Scientist: The target is the bacterial phosphocarrier protein HPr: MVETTVTVRHEVGLHARPAAIFVKTAQGFDSSITLTNLTRGSDPVDAKSIIAVFKIAIAKDHEVRIQADGPDEEAALQSLKGLIESNFGE
The starting binder is a nanobody, numbered sequentially along its chain: EVQLQASGGGFVQPGGSLRLSCAASGATSGLNAMGWFRQAPGKEREFVSAITAGSRPTHYYADSVKGRFTISRDNSKNTVYLQMNSLRAEDTATYYCAWARAFLDEDDFQYWGQGTQVTVSS

Here is the predicted structure of the unmutated complex.
């Protein structure tokens, strides 16, 4: 299992198109992936579920934890971290 | 920051096969999709195929190439391949490799390599 923390900088946080991209990207990996809103103190949720991601209400400048556990955990973590750090290609 | 090196174009007879390669280098961390577009003279650039990152990649094909072209990826080298079988004259075009850091559909490709020429003729 691997994890990292990263701050979401997008103006809409992790909603709308950024959330769709994040969830679709997470679905491309075999590993179990969870996302936690550290700023709000949320429980971890399934990063592959768009509904679950919406429920933890990640806004601009919120710090989040990504955890990945599985055969491709390092690749999954780096892909999702890179997505957030690149501001979802914007 | 990301450099794309496309290769494998050439001259081939109808019904023949050709394999294109595209290697990405530089700041490739977080590469979430790579793909191919093509442009024939006098026509708009059109989507050909794409493949997403991860161990469970999604493969996308334009309708005009389904069943004839196969996209694949070498995860260890950040390289994608386009196997083109049963080539036809209408496949003649310059083929461009592209990549996206954030990908939902073909409009998300942001970075383009140099083209490689594919010519299908008797």
């Amino acid at each position: 299992m691997v994890e990292t923390t990263v701050t979401v900088r997008h103006e809409v946080g992790l909603h709308a198109r950024p959330a769709a991209i994040f969830v679709k990207t997470a679905q491309g990996f075999d590993s179990s992936i969870t996302l936690t809103n550290l700023t709000r103190g949320s429980d971890p949720v399934d990063a592959k579920s768009i509904i679950a991601v919406f429920k933890i209400a990640i806004a601009k400048d919120h710090e989040v934890r990504i955890q990945a556990d599985g055969p491709d955990e390092e690749a999954a973590l780096q892909s999702l971290k890179g997505l957030i750090e690149s501001n979802f290609g914007e | 920051e990301v450099q794309l090196q496309a290769s494998g174009g050439g001259f081939v007879q109808p019904g023949g096969s050709l394999r294109l390669s595209c290697a990405a280098s530089g700041a490739t961390s977080g590469l979430n999709a790579m793909g191919w577009f093509r442009q024939a003279p006098g026509k708009e650039r059109e989507f050909v195929s794409a493949i997403t990152a991860g161990s469970r990649p999604t493969h996308y094909y334009a309708d005009s190439v389904k069943g004839r072209f196969t996209i694949s990826r070498d995860n260890s080298k950040n390289t994608v391949y386009l196997q083109m079988n049963s080539l036809r004259a209408e496949d003649t075009a310059t083929y461009y490799c592209a990549w996206a850091r954030a990908f939902l559909d073909e409009d998300d490709f942001q970075y383009w390599g140099q083209g490689t020429q594919v010519t299908v003729s008797s």
What is the site like?

Colleague: On HPr, it spans helical surfaces from R17 to G28 and from A75 to S86, plus loop residues F29, D30, D72 and F88 to E90. The nanobody's CDR2 pairs its backbone with target G28, and its R56 forms a salt bridge with target D30. In CDR3, L104 lies against target R17, A20, I21 and K24, while D108 pairs with target R17. All structures and outcomes here are computed, with nothing made or measured. Each variant is compared with the template, meaning the best design so far.

Scientist: What does G30I+L31V+F103W do to the starting nanobody?

Colleague: Predicted binding is reduced. These CDR1 and CDR3 positions have little contact with HPr to begin with, and the variant has no reliable placement, so the contacts cannot explain the loss.

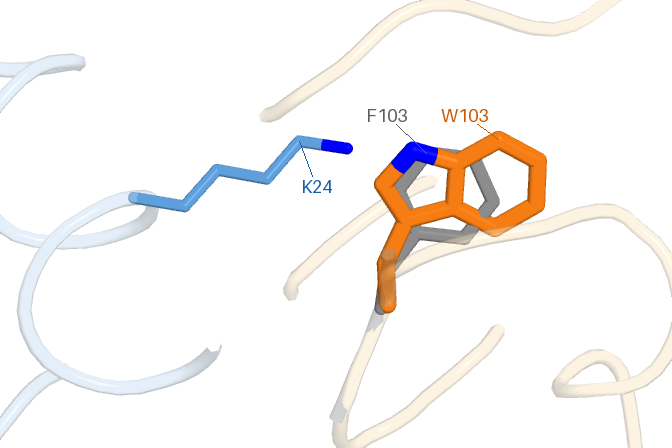
F103W near target K24, with old side chains gray, new ones orange and target residues blue. These views use one predicted model apiece and draw its polar contacts as dashes; a bond that most other predictions lack is treated as absent in the text.

Scientist: And G54S+F103A+L104H?

Colleague: It is expected to reduce affinity, and no dependable complex emerges. Binder G54 and F103 only graze HPr, but L104 covers the surface around target I21. Trading it for polar histidine while shrinking its neighbor may remove too much nonpolar contact.

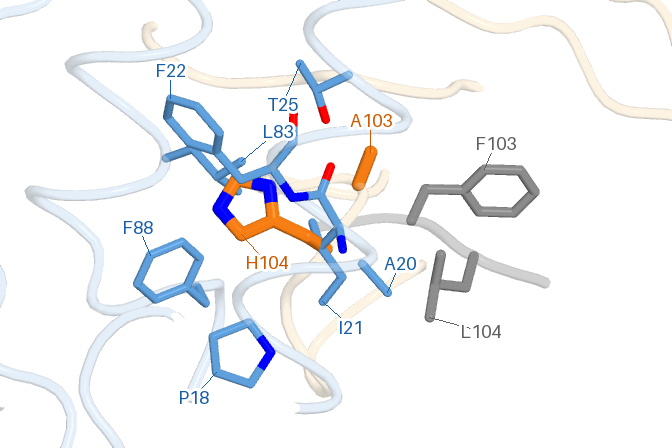
L104H and F103A, overlaid on the template's pose, near target A20, I21 and F88.

Scientist: What about S29V+A53P?

Colleague: Predicted binding is improved, making this the template. Binder V29 has no lasting contact, and P53 in CDR2 only brushes HPr. Elsewhere, binder L31 settles against target A75 and its backbone hydrogen-bonds to target S79, replacing a bond from binder N32. Binder R101 also reaches target G89. Proline may help by stiffening its loop, though the replacements cannot be separated.

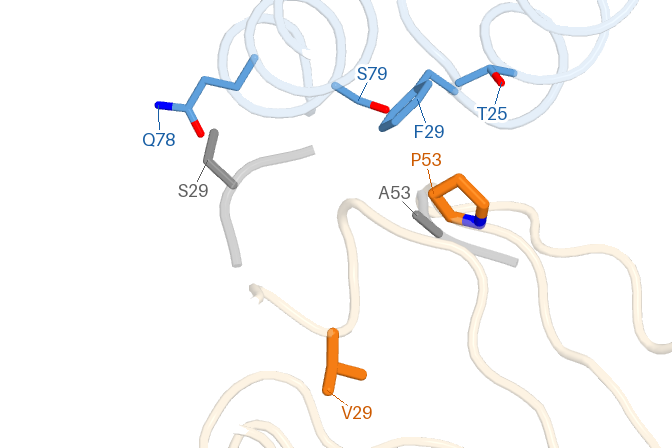
A53P and S29V with target T25, F29, Q78 and S79.

Scientist: How does G54Q+D108P fare?

Colleague: Predicted binding drops sharply, with no trustworthy pose. Proline cannot keep binder D108's salt bridge to target R17, and glutamine may crowd the spot where binder G54 skims target G28 and F29.

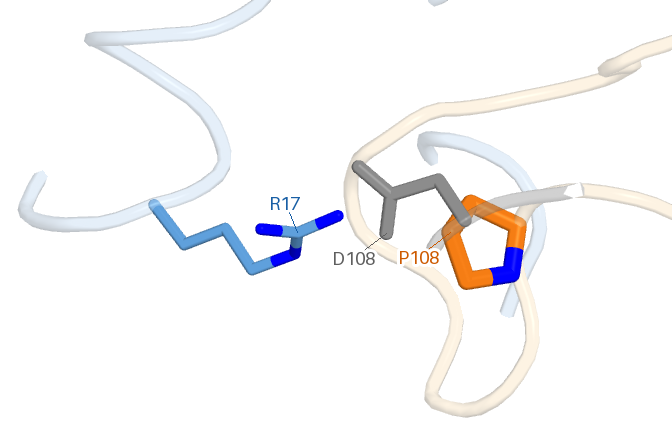
D108P, overlaid on the template's pose, beside target R17.

Scientist: Take L31V+P53K+R101W+Q110P.

Colleague: A large loss of affinity is expected, and the placement becomes uncertain. In the template, binder L31 and R101 rest on HPr, while P53 and Q110 touch lightly. Removing one proline and adding another could reshape both CDR2 and CDR3.

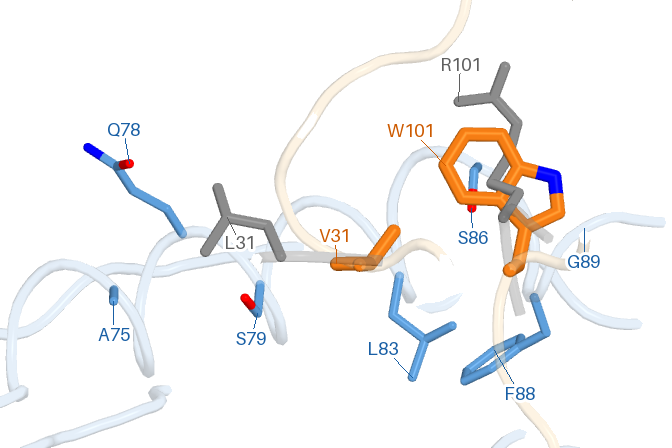
R101W and L31V with target A75, S79, S86 and G89.

Scientist: What happens with L31V+S55N+R101Y?

Colleague: This is expected to enhance affinity and becomes the template. Binder V31 keeps leucine's contacts and adds target Q78, so valine is acceptable despite its earlier company. Binder N55 loses serine's hydrogen bond to target D30 but keeps those to G28 and D72, also packing against D72. Binder Y101 retains target S86, and A102 shifts from target F88 to L83. Snugger packing may account for the gain.

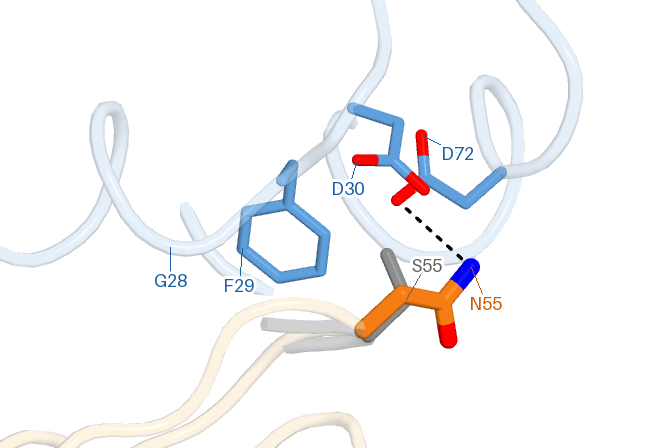
S55N with target G28, F29, D30 and D72.

Scientist: And T28S+R56H+L104F+D108Y?

Colleague: Predicted binding is greatly reduced. The salt bridges from binder R56 to target D30 and binder D108 to target R17 both become hydrogen bonds, plausibly a poor trade against charged partners. Binder F104 also misses target A20 and K24, which leucine reaches. Binder position 28 contributes little contact either way.

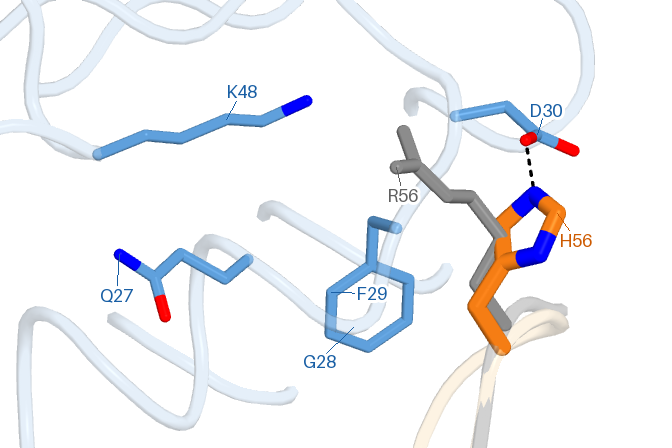
R56H with target Q27, G28, D30 and K48.

Scientist: What of G30I+A100G+F103W+L104F?

Colleague: Predicted binding is improved, and all the replacements carry forward. Binder W103 lies against target I21 and K24, which phenylalanine only grazes, while F104 has much less contact than leucine. The broad indole seems to take over covering isoleucine and lysine's nonpolar stem. Binder I30 and G100 add no direct contact, but P53 gains target T25, and Y101 gains target G82 and L83. Several of these replacements appear in earlier losses, so context evidently matters.

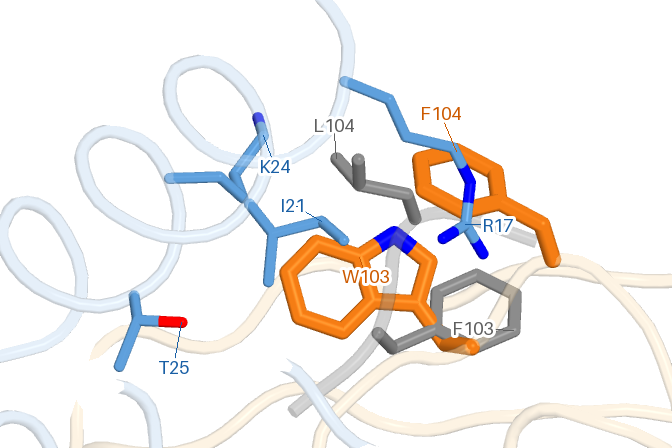
L104F and F103W, with the old binder overlaid on the new pose, near target R17, I21 and K24.

Scientist: Suppose we take P53Y+G54Y+W103H.

Colleague: Expected affinity falls steeply, and the complex is no longer well defined. Adjacent tyrosines may be too bulky where binder P53 fits against target T25 and F29. Histidine also offers less nonpolar surface than tryptophan to target I21 and K24.

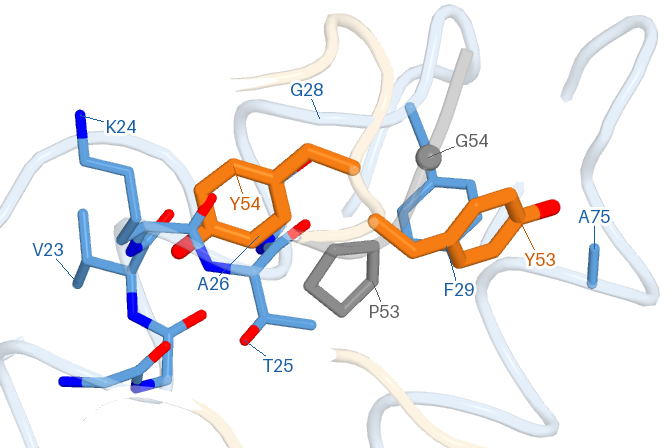
G54Y and P53Y, overlaid on the template's pose, near target T25, G28 and F29.

Scientist: How about N32F+M34N+T58S?

Colleague: It is expected to enhance affinity, giving a new template. Binder positions 32 and 34 have no stable target contact before or after, and S58 keeps threonine's hydrogen bond to target K24. Binder I30 gains target A75, Y101 moves from target S86 and G89 toward S79, and Q110 loses its bond to target G89. The contacts give no clear reason for the gain.

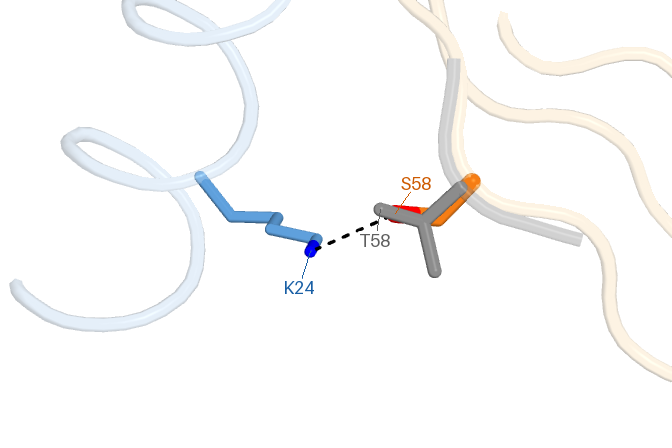
T58S beside target K24.

Scientist: And N55Y+F104Q+D108V?

Colleague: Predicted binding is improved, so this becomes the template. Binder Q104 keeps phenylalanine's contact with target I21, adds R17, and hydrogen-bonds to the backbone of target F88. Glutamine may suit this spot by combining a packing stem with a polar tip. Binder V108 gives up the salt bridge and rests on target G89, although in this template binder D105 pairs with target R17. Binder Y55 keeps the backbone bond to target G28 and packs against D72 instead of hydrogen-bonding to it. Binder S58 loses its bond to target K24.

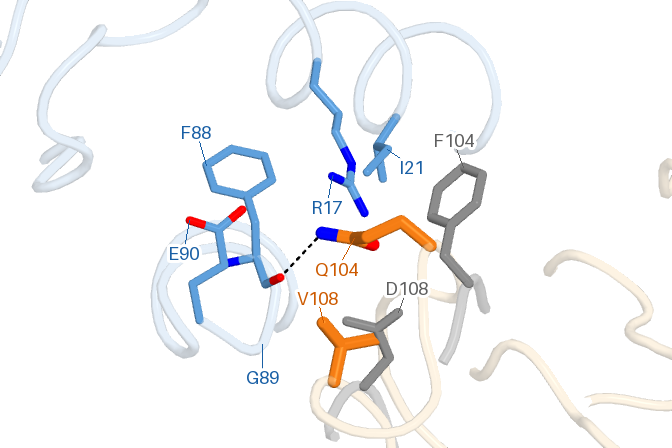
F104Q and D108V with target R17, I21, F88 and G89.

Scientist: What does G54L+S58E+A102I do?

Colleague: Predicted binding is much reduced, with no credible pose. All the original residues touch HPr only lightly, but that need not mean spare room. Larger side chains may crowd target G28 and F29 from binder position 54, or target I21, L83 and F88 from position 102.

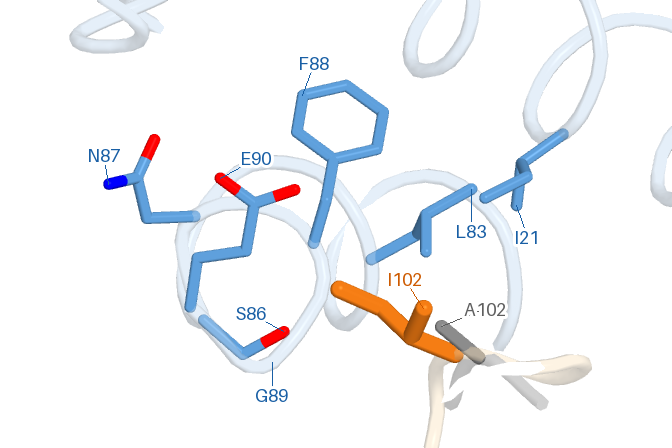
A102I, overlaid on the template's pose, near target I21, L83 and F88.

Scientist: Consider V31T+R56G+Y101D.

Colleague: This is expected to reduce affinity severely, and the nanobody cannot be placed reliably. Glycine removes the side chain that pairs with target D30. Aspartate puts a charge where binder Y101 covers target S79, G82 and L83, and threonine adds polarity beside target A75. Any of these could contribute.

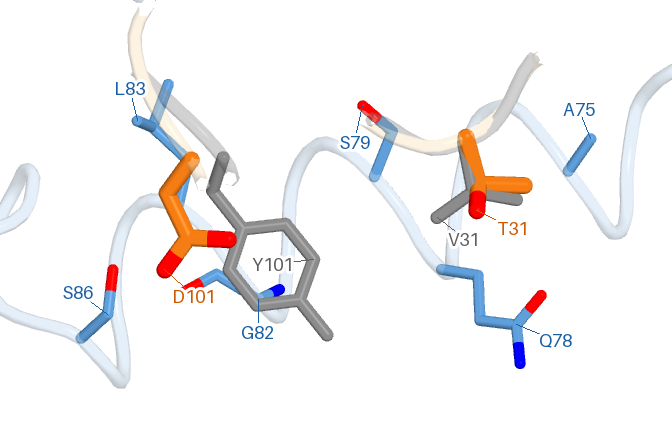
Y101D and V31T, overlaid on the template's pose, near target A75, S79, G82 and L83.

Scientist: Where does P53D+Y55H+D105T land?

Colleague: Far below the template in predicted binding, without a convincing complex. Threonine lacks the charge that binder D105 presents to target R17. Aspartate may also be ill suited to proline's place against target T25 and F29, and histidine offers a smaller ring to target D72.

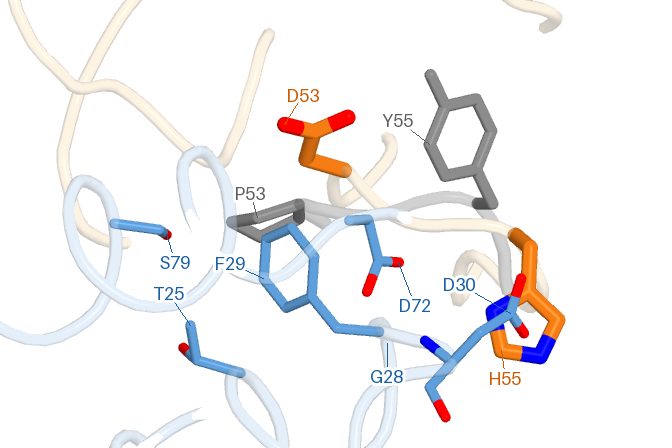
P53D and Y55H, overlaid on the template's pose, near target T25, F29 and D72.

Scientist: And R56K+D105E+V108L?

Colleague: Predicted binding is reduced, even though every charge is conserved. Binder K56 still pairs with target D30 but sits near the like charge of target K48. Binder E105 loses aspartate's salt bridge to target R17, suggesting that length matters. Binder Q104 trades its hydrogen bond to target F88 for one to R17, and L108's added contact with target E90 apparently does not compensate.

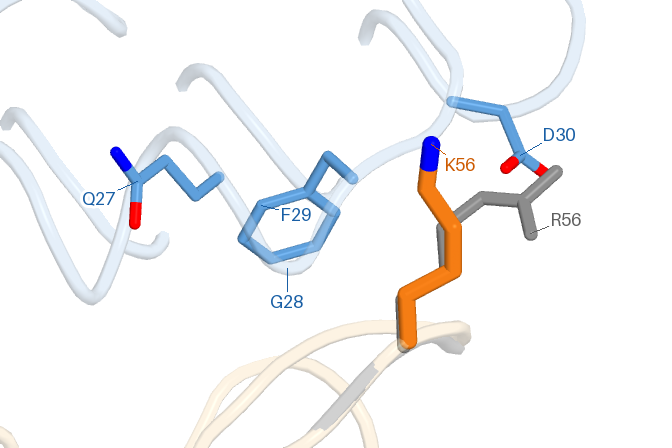
R56K with target Q27, G28, F29 and D30.

Scientist: What about V31S+P53G+Y55R?

Colleague: A marked fall in affinity is expected, and the pose is unresolved. Serine and glycine offer less surface to the patches around target A75 and T25, and glycine may loosen CDR2. Arginine might seem suited to target D72, but this combination shows no benefit.

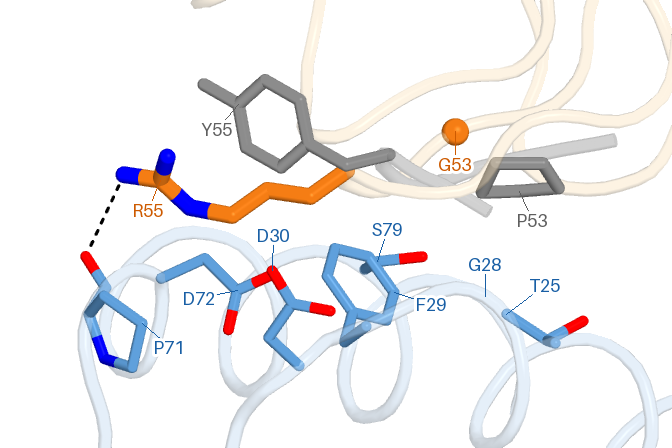
Y55R and P53G with target T25, F29, D30 and D72.

Scientist: How does I30S+P53A+W103F+Q104L compare?

Colleague: Predicted binding is greatly reduced, and each replacement gives something up. Binder S30 only brushes target A75, A53 keeps target F29 but loses T25, and F103 has no lasting hold on target I21 or K24. Binder L104 packs like glutamine but has no amide to bond with target F88.

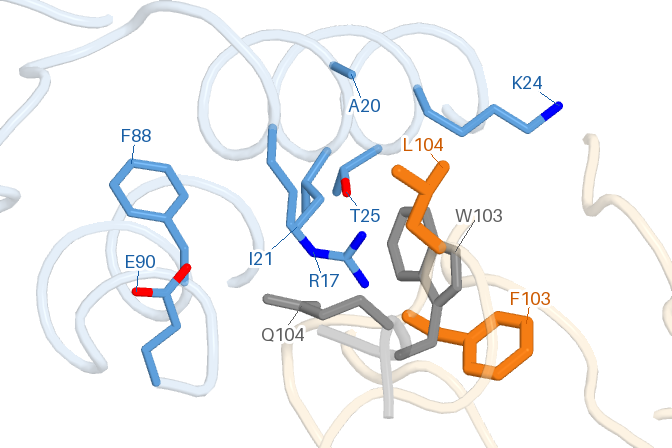
Q104L and W103F with target R17, I21, K24 and F88.

Scientist: And S58K+Y101L+Q104L+V108D?

Colleague: It is expected to reduce affinity substantially. Binder L101 keeps only target G82 from tyrosine's footprint, L104 loses target R17 and the bond to F88, and K58 makes no persistent contact. Binder D108 leaves target G89 and regains its salt bridge to R17, which seems insufficient to offset those losses.

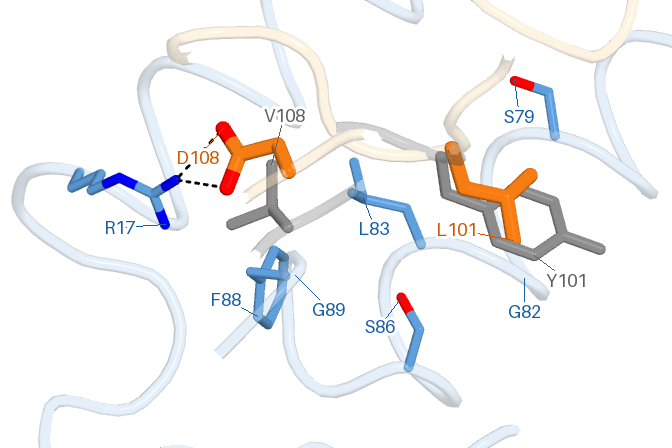
Y101L and V108D with target R17, S79, G82, L83 and G89.

Scientist: Which design is best overall?

Colleague: The template reached with N55Y+F104Q+D108V, which has a confidently modelled interface and far better predicted binding than the start: EVQLQASGGGFVQPGGSLRLSCAASGATVIVFANGWFRQAPGKEREFVSAITPGYRPSHYYADSVKGRFTISRDNSKNTVYLQMNSLRAEDTATYYCAWGYAWQDEDVFQYWGQGTQVTVSS

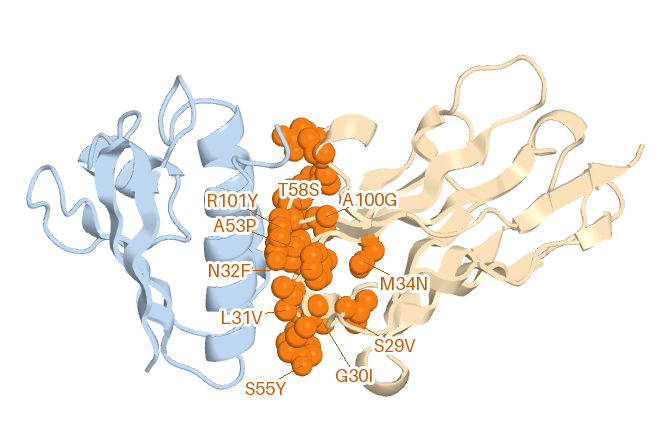
The final complex, with target pale blue, binder pale orange and side chains that differ from the start as orange spheres.

Scientist: So what does HPr want from a binder?

Colleague: The predictions favor nonpolar packing on its helices, flanked by well-placed polar contacts, though replacements always come in groups and individual credit is inferred. In CDR1, they favor branched, nonpolar I30 and V31 against target A75, with V31's backbone bonded to target S79. In CDR2, they favor P53 against target T25 and F29, Y55 against D72, backbone pairing with G28, and arginine at 56 for target D30.

In CDR3, they favor large aromatics, with Y101 over target S79, G82 and L83, and W103 over target I21 and K24. Binder Q104 supplies an amide for target F88's backbone, D105 a short acid for target R17, and V108 a nonpolar contact with target G89.

The combinations to avoid, on these predictions, enlarge binder G54, replace P53 or R56, shrink the CDR3 aromatics, or leave target R17 without an acidic partner.